Student: The target is a DUF3786 domain-containing protein from Bacillota: MQYKQAYFDALRDFAAKDPAVMADLAGGRCIEDGRAIIIDYLGQHCTVTHPEGEVTVRDWPPLPHEELIIILQYLAGASGLPCREQWLSFLELPGGPHHFAPFQQEAIFPLAKALGDDSEKFLQAAETLGATKTDLGHVGAIIPAFPRLPLAFMIWLGDDEFPAKANILFDASSPTYLPTASLYMLGIAVSKRLLAAAGC

The starting nanobody is: QVKLEESGGGLVQAGRSLRLSCAASEHTSSFYLMGWFRQAPGKERESVAVIQVDDDTASYADSVKGRFTISRDNAKKTLYLQMNSLKPEDTAVYYCAAKTKKNPGSWSWGQGTQVTVSS

The two are predicted to dock like this:
């Protein structure tokens, strides 16, 4: 399994940390006297047991391993720093140029292809993930992947001369919450959930 | 296992300066992020400053912007926090923290050093 070691490392690191400190820095809440943490994940209540690291999102099927890793790492590594209200492209993330081409192929181009002609479908899908509308691109949505880690998704609609384009942007504080490899996986995961929500 | 040890805390008058040091068990170039956090009595732990090691980009809490400066010295394996124009509200235990490149998904914490700012 390609994520097996990363998942075990994330579980170990999460289990070893103080759940009250993690919750405070992550923008979540401790419950059951430290036996669980609640955070919002894509607009849904997400419960993570401590020290076990069992992740449950109400009414969702079991999450893919990459999302489990991201959630555990967000909790164990959150900085607590406020959003800087400045958007970074993936290229501007630490080490971002190294993985940019695969990020475009897996996260960006599929959005443009499937939703680039339908701003209403894009916005409706984003709303199911807790998004708020923004004026970035022709149509934009801010998706609160985590309480302190928003992503901006945007589309420039295509026409007869130019194909549609899309982009995914990260708040400038994002590197203090997750490493670039995990932001990569998060962008892809949210893009896939957007497409699924839109019926694509 | 990264080991981090803070020093340089103490009692200081408001308006004065203090420099905290954090000795790391590895060169700072082996880290992805390094930072300073603080916790006042009865309060939650909060971030003060974080530095991205690759390009030294620093981020600060609003309450310390313009007064505090985070920096590092790779050869000395040390992270610094220069605290200027100190206020009584800066009184807290200050913690050094780091994320290694090998395990960038979680913080490793130091033991803390007390800073007390008298009015």
């Amino acid at each position: 399994m390609q994520y097996k070691q990363a998942y075990f490392d994330a579980l170990r690191d999460f289990a070893a940390k103080d759940p009250a400190v993690m919750a405070d820095l992550a923008g979540g809440r401790c419950i059951e006297d430290g036996r669980a943490i609640i955070i919002d994940y894509l607009g849904q209540h997400c419960t993570v047991t401590h020290p076990e690291g069992e992740v449950t999102v109400r009414d969702w099927p079991p999450l893919p391993h990459e999302e489990l890793i991201i959630i555990l790492q967000y909790l164990a590594g959150a900085s607590g720093l406020p959003c800087r209200e400045q958007w970074l492209s993936f290229l501007e993330l630490p080490g971002g140029p190294h993985h940019f081409a695969p990020f475009q192929q897996e996260a960006i181009f599929p959005l443009a292809k499937a939703l680039g002609d339908d701003s209403e479908k894009f916005l409706q899908a984003a709303e199911t993930l807790g998004a708020t509308k923004t004026d970035l691109g022709h149509v934009g949505a801010i998706i609160p992947a985590f309480p302190r880690l928003p992503l901006a998704f945007m589309i420039w609609l295509g026409d007869d001369e130019f194909p549609a384009k899309a982009n995914i942007l990260f708040d400038a504080s994002s590197p203090t919450y997750l490493p670039t490899a995990s932001l990569y996986m998060l962008g892809i995961a949210v893009s896939k959930r957007l497409l699924a929500a839109a019926g694509c | 296992q990264v080991k981090l040890e803070e020093s340089g805390g103490g009692l200081v008058q408001a308006g004065r300066s203090l420099r905290l040091s954090c000795a790391a068990s590895e060169h700072t170039s082996s880290f992805y992020l390094m930072g300073w956090f603080r916790q006042a009595p009865g309060k939650e732990r909060e971030s003060v400053a974080v530095i991205q090691v690759d390009d030294d980009t620093a981020s600060y809490a609003d309450s310390v912007k313009g007064r505090f400066t985070i920096s590092r010295d790779n050869a000395k394996k040390t992270l610094y926090l220069q605290m200027n124009s100190l206020k009584p509200e800066d009184t807290a235990v200050y913690y050094c923290a780091a994320k290694t490149k090998k395990n960038p998904g979680s913080w490793s914490w130091g033991q803390g050093t007390q800073v007390t700012v008298s009015s």

Tutor: All structures and outcomes here are computed predictions about the binding interface, not measurements.

Student: Numbering each chain sequentially, what does tyrosine in place of the nanobody's Ser106, in CDR3, do?

Tutor: It is predicted to be very damaging. Serine hydrogen-bonds to target Asp13 and fits against Ala76, whereas the variant has no reliable binding position. The ring is probably too bulky.

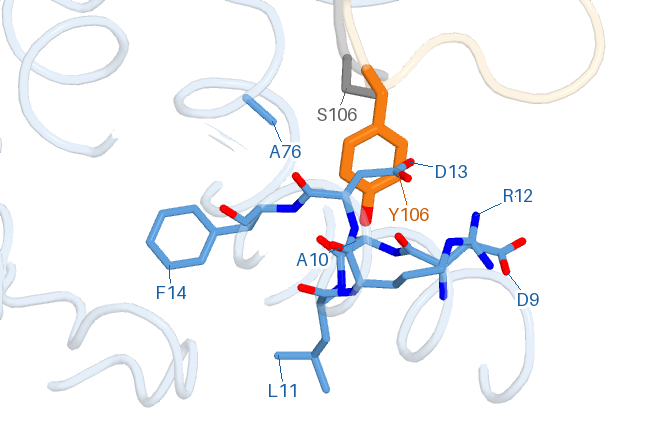
Tyrosine (orange) in place of Ser106 (gray), overlaid on the earlier pose, with target residues including Asp13 and Ala76 in blue. Only one of the repeated predictions is pictured each time, with dashes for its possible hydrogen bonds; only those that persist from model to model count as bonds in the text.

Student: And serine in place of Lys102, in the same loop?

Tutor: A predicted gain, making this the best design so far. Neither residue touches the target consistently, so the benefit may be indirect: the nanobody's Ser47 gains a hydrogen bond to the backbone of target Gly80.

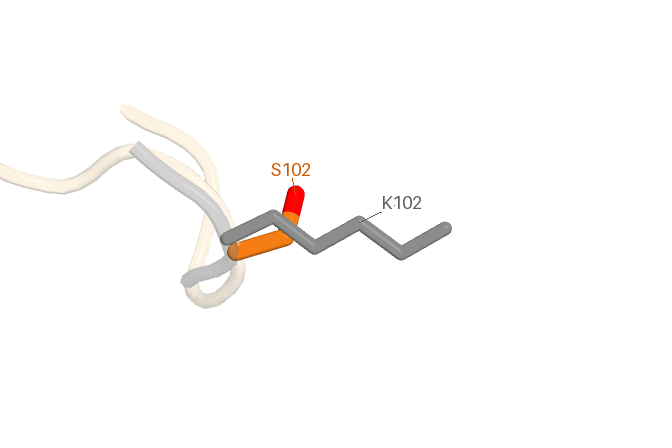
Serine in place of Lys102, with no target residue close enough to draw.

Student: Keeping Ser102, what about asparagine in place of Leu33, in CDR1?

Tutor: Binding is predicted to weaken. Leucine rests against target Thr176; asparagine finds no lasting partner in this variant, and the nanobody sits differently.

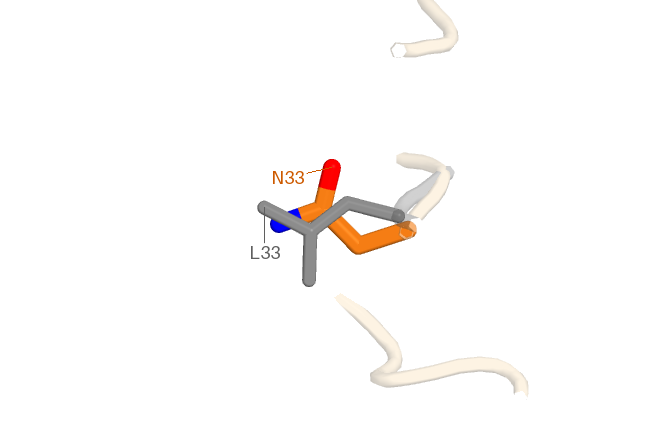
Asparagine in place of Leu33, with the earlier binder overlaid on the new pose and no target residue nearby.

Student: Asparagine in place of Trp107, in CDR3?

Tutor: That brings a large predicted loss. Tryptophan lies against target Gly77 and Ser79 and hydrogen-bonds to the backbone of Gly77 and Ala78, while its own backbone bonds to target Lys17. With asparagine, no convincing complex emerges, suggesting that a small amide cannot replace the broad ring.

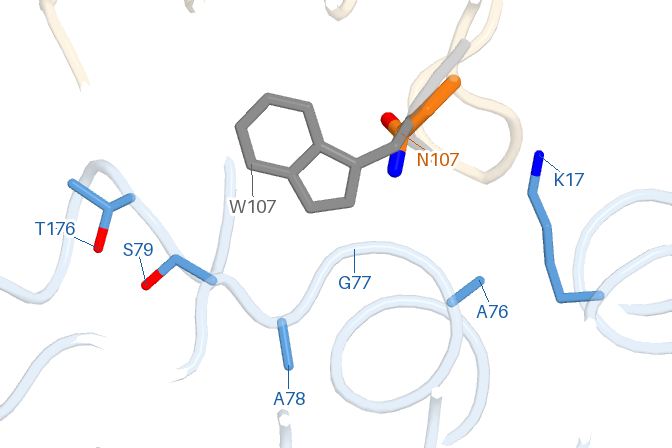
Asparagine in place of Trp107, overlaid on the earlier pose near target Lys17, Gly77, Ala78 and Ser79.

Student: How does tryptophan in place of Tyr32, in CDR1, fare?

Tutor: It is predicted to weaken binding greatly. Tyrosine touches target Pro179 and hydrogen-bonds to the backbone of Pro175 and Leu178. Tryptophan touches all three but makes neither bond, so extra surface apparently cannot compensate.

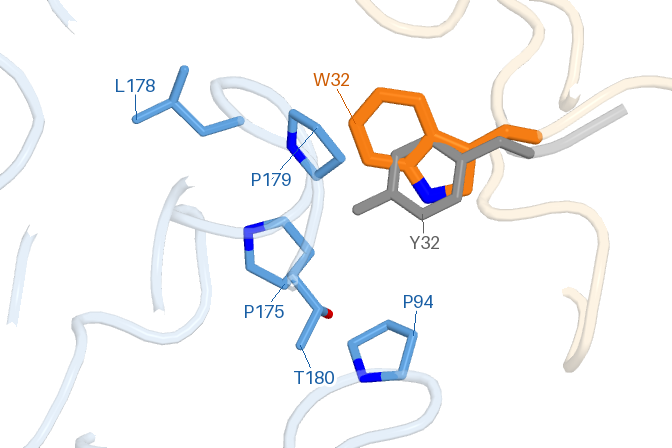
Tryptophan in place of Tyr32, beside target Pro175, Leu178 and Pro179.

Student: What about isoleucine in place of Val50, in CDR2?

Tutor: The predicted loss is large. Valine nestles against target Leu81 and Thr176. Isoleucine keeps both and reaches Ser79, but the bond from nanobody Ser47 to target Gly80 disappears. Even one added carbon may crowd this spot.

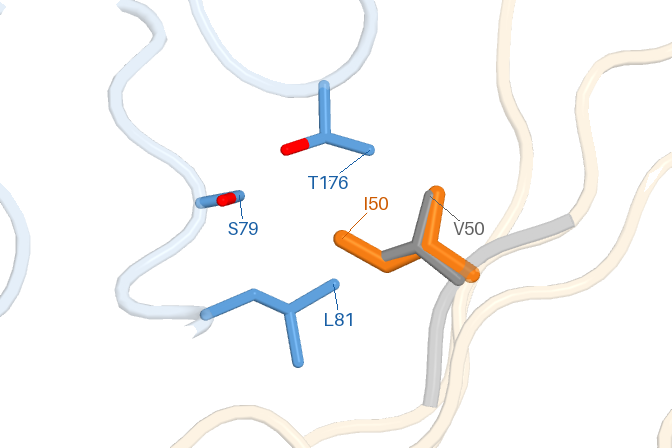
Isoleucine in place of Val50, with target Ser79, Leu81 and Thr176.

Student: Arginine in place of Leu33?

Tutor: This is predicted to be severely damaging. Leucine's contact with target Thr176 gives way to a complex with no dependable arrangement. A long, charged side chain may be hard to accommodate here.

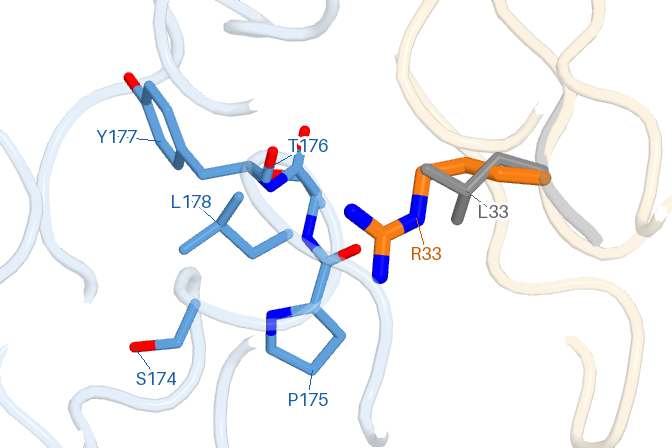
Arginine in place of Leu33, overlaid on the earlier pose near target Pro175, Thr176 and Tyr177.

Student: And glycine in place of Leu33?

Tutor: Binding is predicted to weaken sharply, and the nanobody's placement becomes uncertain. Glycine offers no side chain to meet target Thr176 and may loosen CDR1.

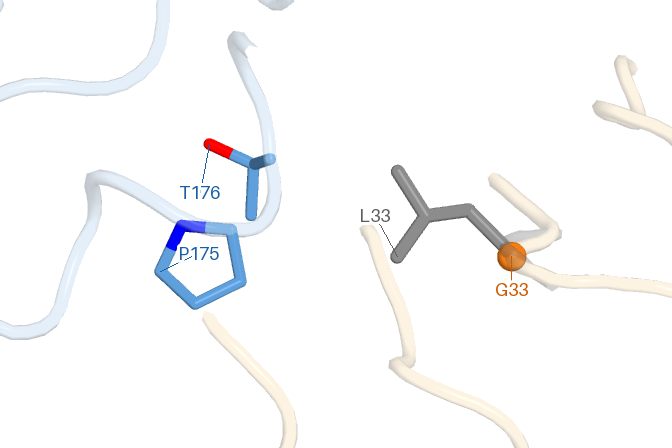
Glycine in place of Leu33, overlaid on the earlier pose beside target Pro175 and Thr176.

Student: What happens with isoleucine in place of Thr57, in CDR2?

Tutor: It is predicted to be advantageous and joins Ser102 in the best design so far. Threonine only grazes target Arg84, and isoleucine has no consistent contact, so local contacts don't explain this. Elsewhere, the backbone of nanobody Arg45 gains a hydrogen bond to target Asp24, and nanobody Trp107 settles against target Ala78.

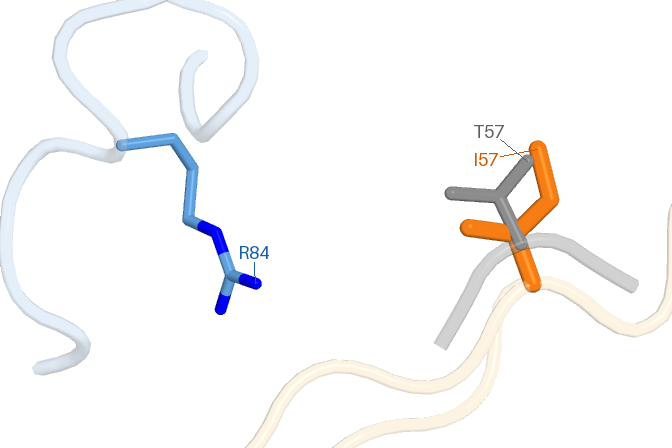
Isoleucine in place of Thr57, near target Arg84.

Student: From there, leucine in place of Ser106?

Tutor: A large predicted loss. Serine touches target Asp13 and Ala76, while leucine touches Asp13 and Lys17. Nanobody Arg45, Asn103 and Trp107 lose their hydrogen bonds to target Asp24, Asp13 and Ala76, respectively. The added bulk probably displaces the loop.

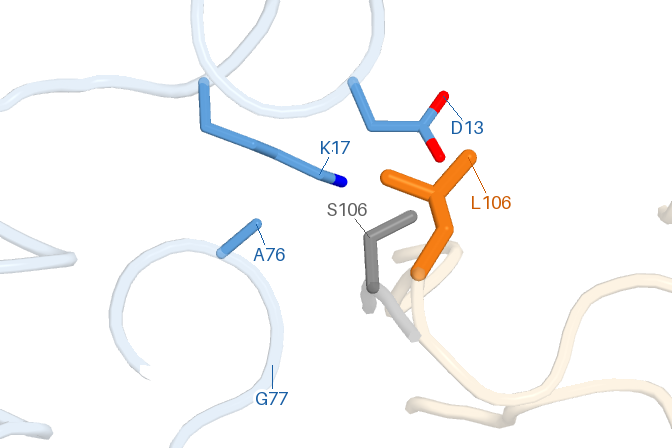
Leucine in place of Ser106, with target Asp13, Lys17 and Ala76.

Student: Threonine in place of Ser59, in CDR2?

Tutor: The substitution is predicted to be damaging. Serine just brushes target Leu81 and Arg84, and threonine meets both more fully. The contacts leave this loss unexplained.

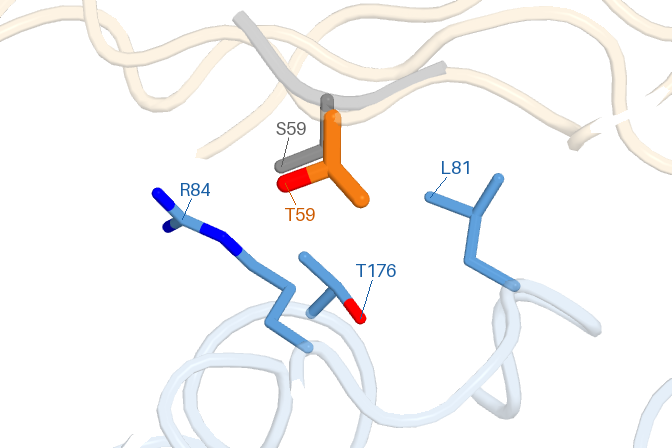
Threonine in place of Ser59, beside target Leu81 and Arg84.

Student: What does glutamate in place of Ser106 do?

Tutor: It is predicted to weaken binding substantially. Glutamate forms a salt bridge with target Lys17 but puts its negative charge beside Asp13 and gives up serine's contact with Ala76. Nanobody Arg45 and Trp107 also lose their backbone bonds to target Asp24 and Ala76. Repulsion may contribute, but greater size is what glutamate, leucine and tyrosine share.

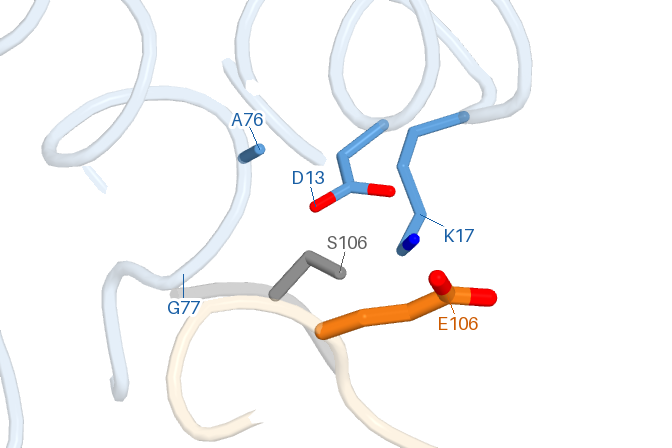
Glutamate in place of Ser106, near target Asp13, Lys17 and Ala76.

Student: And phenylalanine in place of Tyr32?

Tutor: The result is a predicted loss. The ring still meets target Pro179 and also touches Pro94, but tyrosine's hydrogen bond to the Pro175 backbone is gone. As with tryptophan, leaving that backbone unpartnered seems costly.

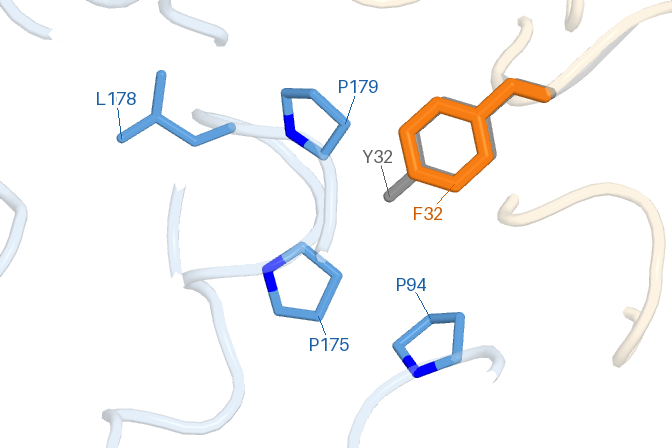
Phenylalanine in place of Tyr32, with target Pro94, Pro175 and Pro179.

Student: Tyrosine in place of Lys99, in CDR3?

Tutor: That is predicted to be highly damaging. Lysine lies along target Gly77 and hydrogen-bonds to its backbone, while the variant finds no well-defined position. A rigid ring presumably cannot follow the path of lysine's slender, flexible chain.

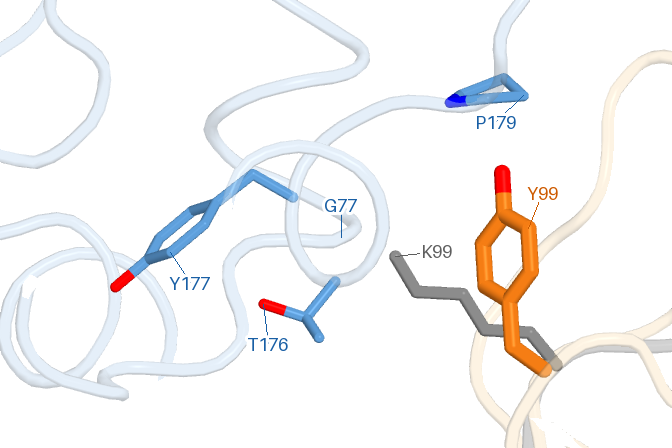
Tyrosine in place of Lys99, overlaid on the earlier pose near target Gly77, Thr176 and Tyr177.

Student: What about asparagine in place of Leu33, now with Ile57 present?

Tutor: This time it is predicted to strengthen binding, and it is kept. Leucine's contact with target Thr176 is exchanged for asparagine's hydrogen bond to the Pro175 backbone. Nanobody Tyr32 loses its own bond there, while nanobody Lys99 gains one to the backbone of target Thr176. Only Ile57 distinguishes this from the earlier Asn33 variant, so the effect appears to depend on context, though the contacts don't show how.

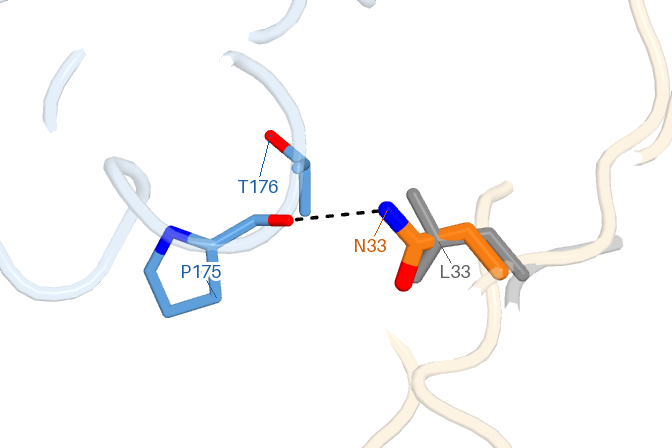
Asparagine in place of Leu33, beside target Pro175 and Thr176.

Student: Which design is best overall?

Tutor: The one combining Asn33, Ile57 and Ser102, a large predicted gain over the start, with a confidently modelled interface: QVKLEESGGGLVQAGRSLRLSCAASEHTSSFYNMGWFRQAPGKERESVAVIQVDDDIASYADSVKGRFTISRDNAKKTLYLQMNSLKPEDTAVYYCAAKTKSNPGSWSWGQGTQVTVSS

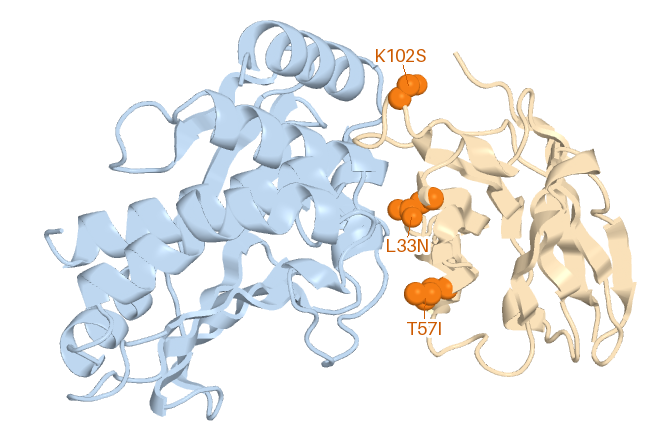
The final complex, with the target pale blue, the nanobody pale orange and the substituted side chains as orange spheres.

Student: So what does this target want from a binder?

Tutor: The predictions favor hydrogen bonds to its backbone, around Gly77 to Gly80 and at Pro175 and Thr176, supported by close-fitting side chains. On the nanobody, that means tryptophan's broad ring at 107, flexible lysine at 99, tyrosine at 32, compact valine at 50 and small serine at 106. Position 33 takes leucine or, better when Ile57 is present, asparagine. Ile57 and Ser102 are favored despite making no consistent contact.

The predictions argue against extra bulk at 50, 59 or 106, negative charge at 106 beside target Asp13, phenylalanine or tryptophan at 32, arginine or glycine at 33, a ring at 99 and a small amide at 107. More contact seems a poor trade when it costs hydrogen bonds to the target's backbone.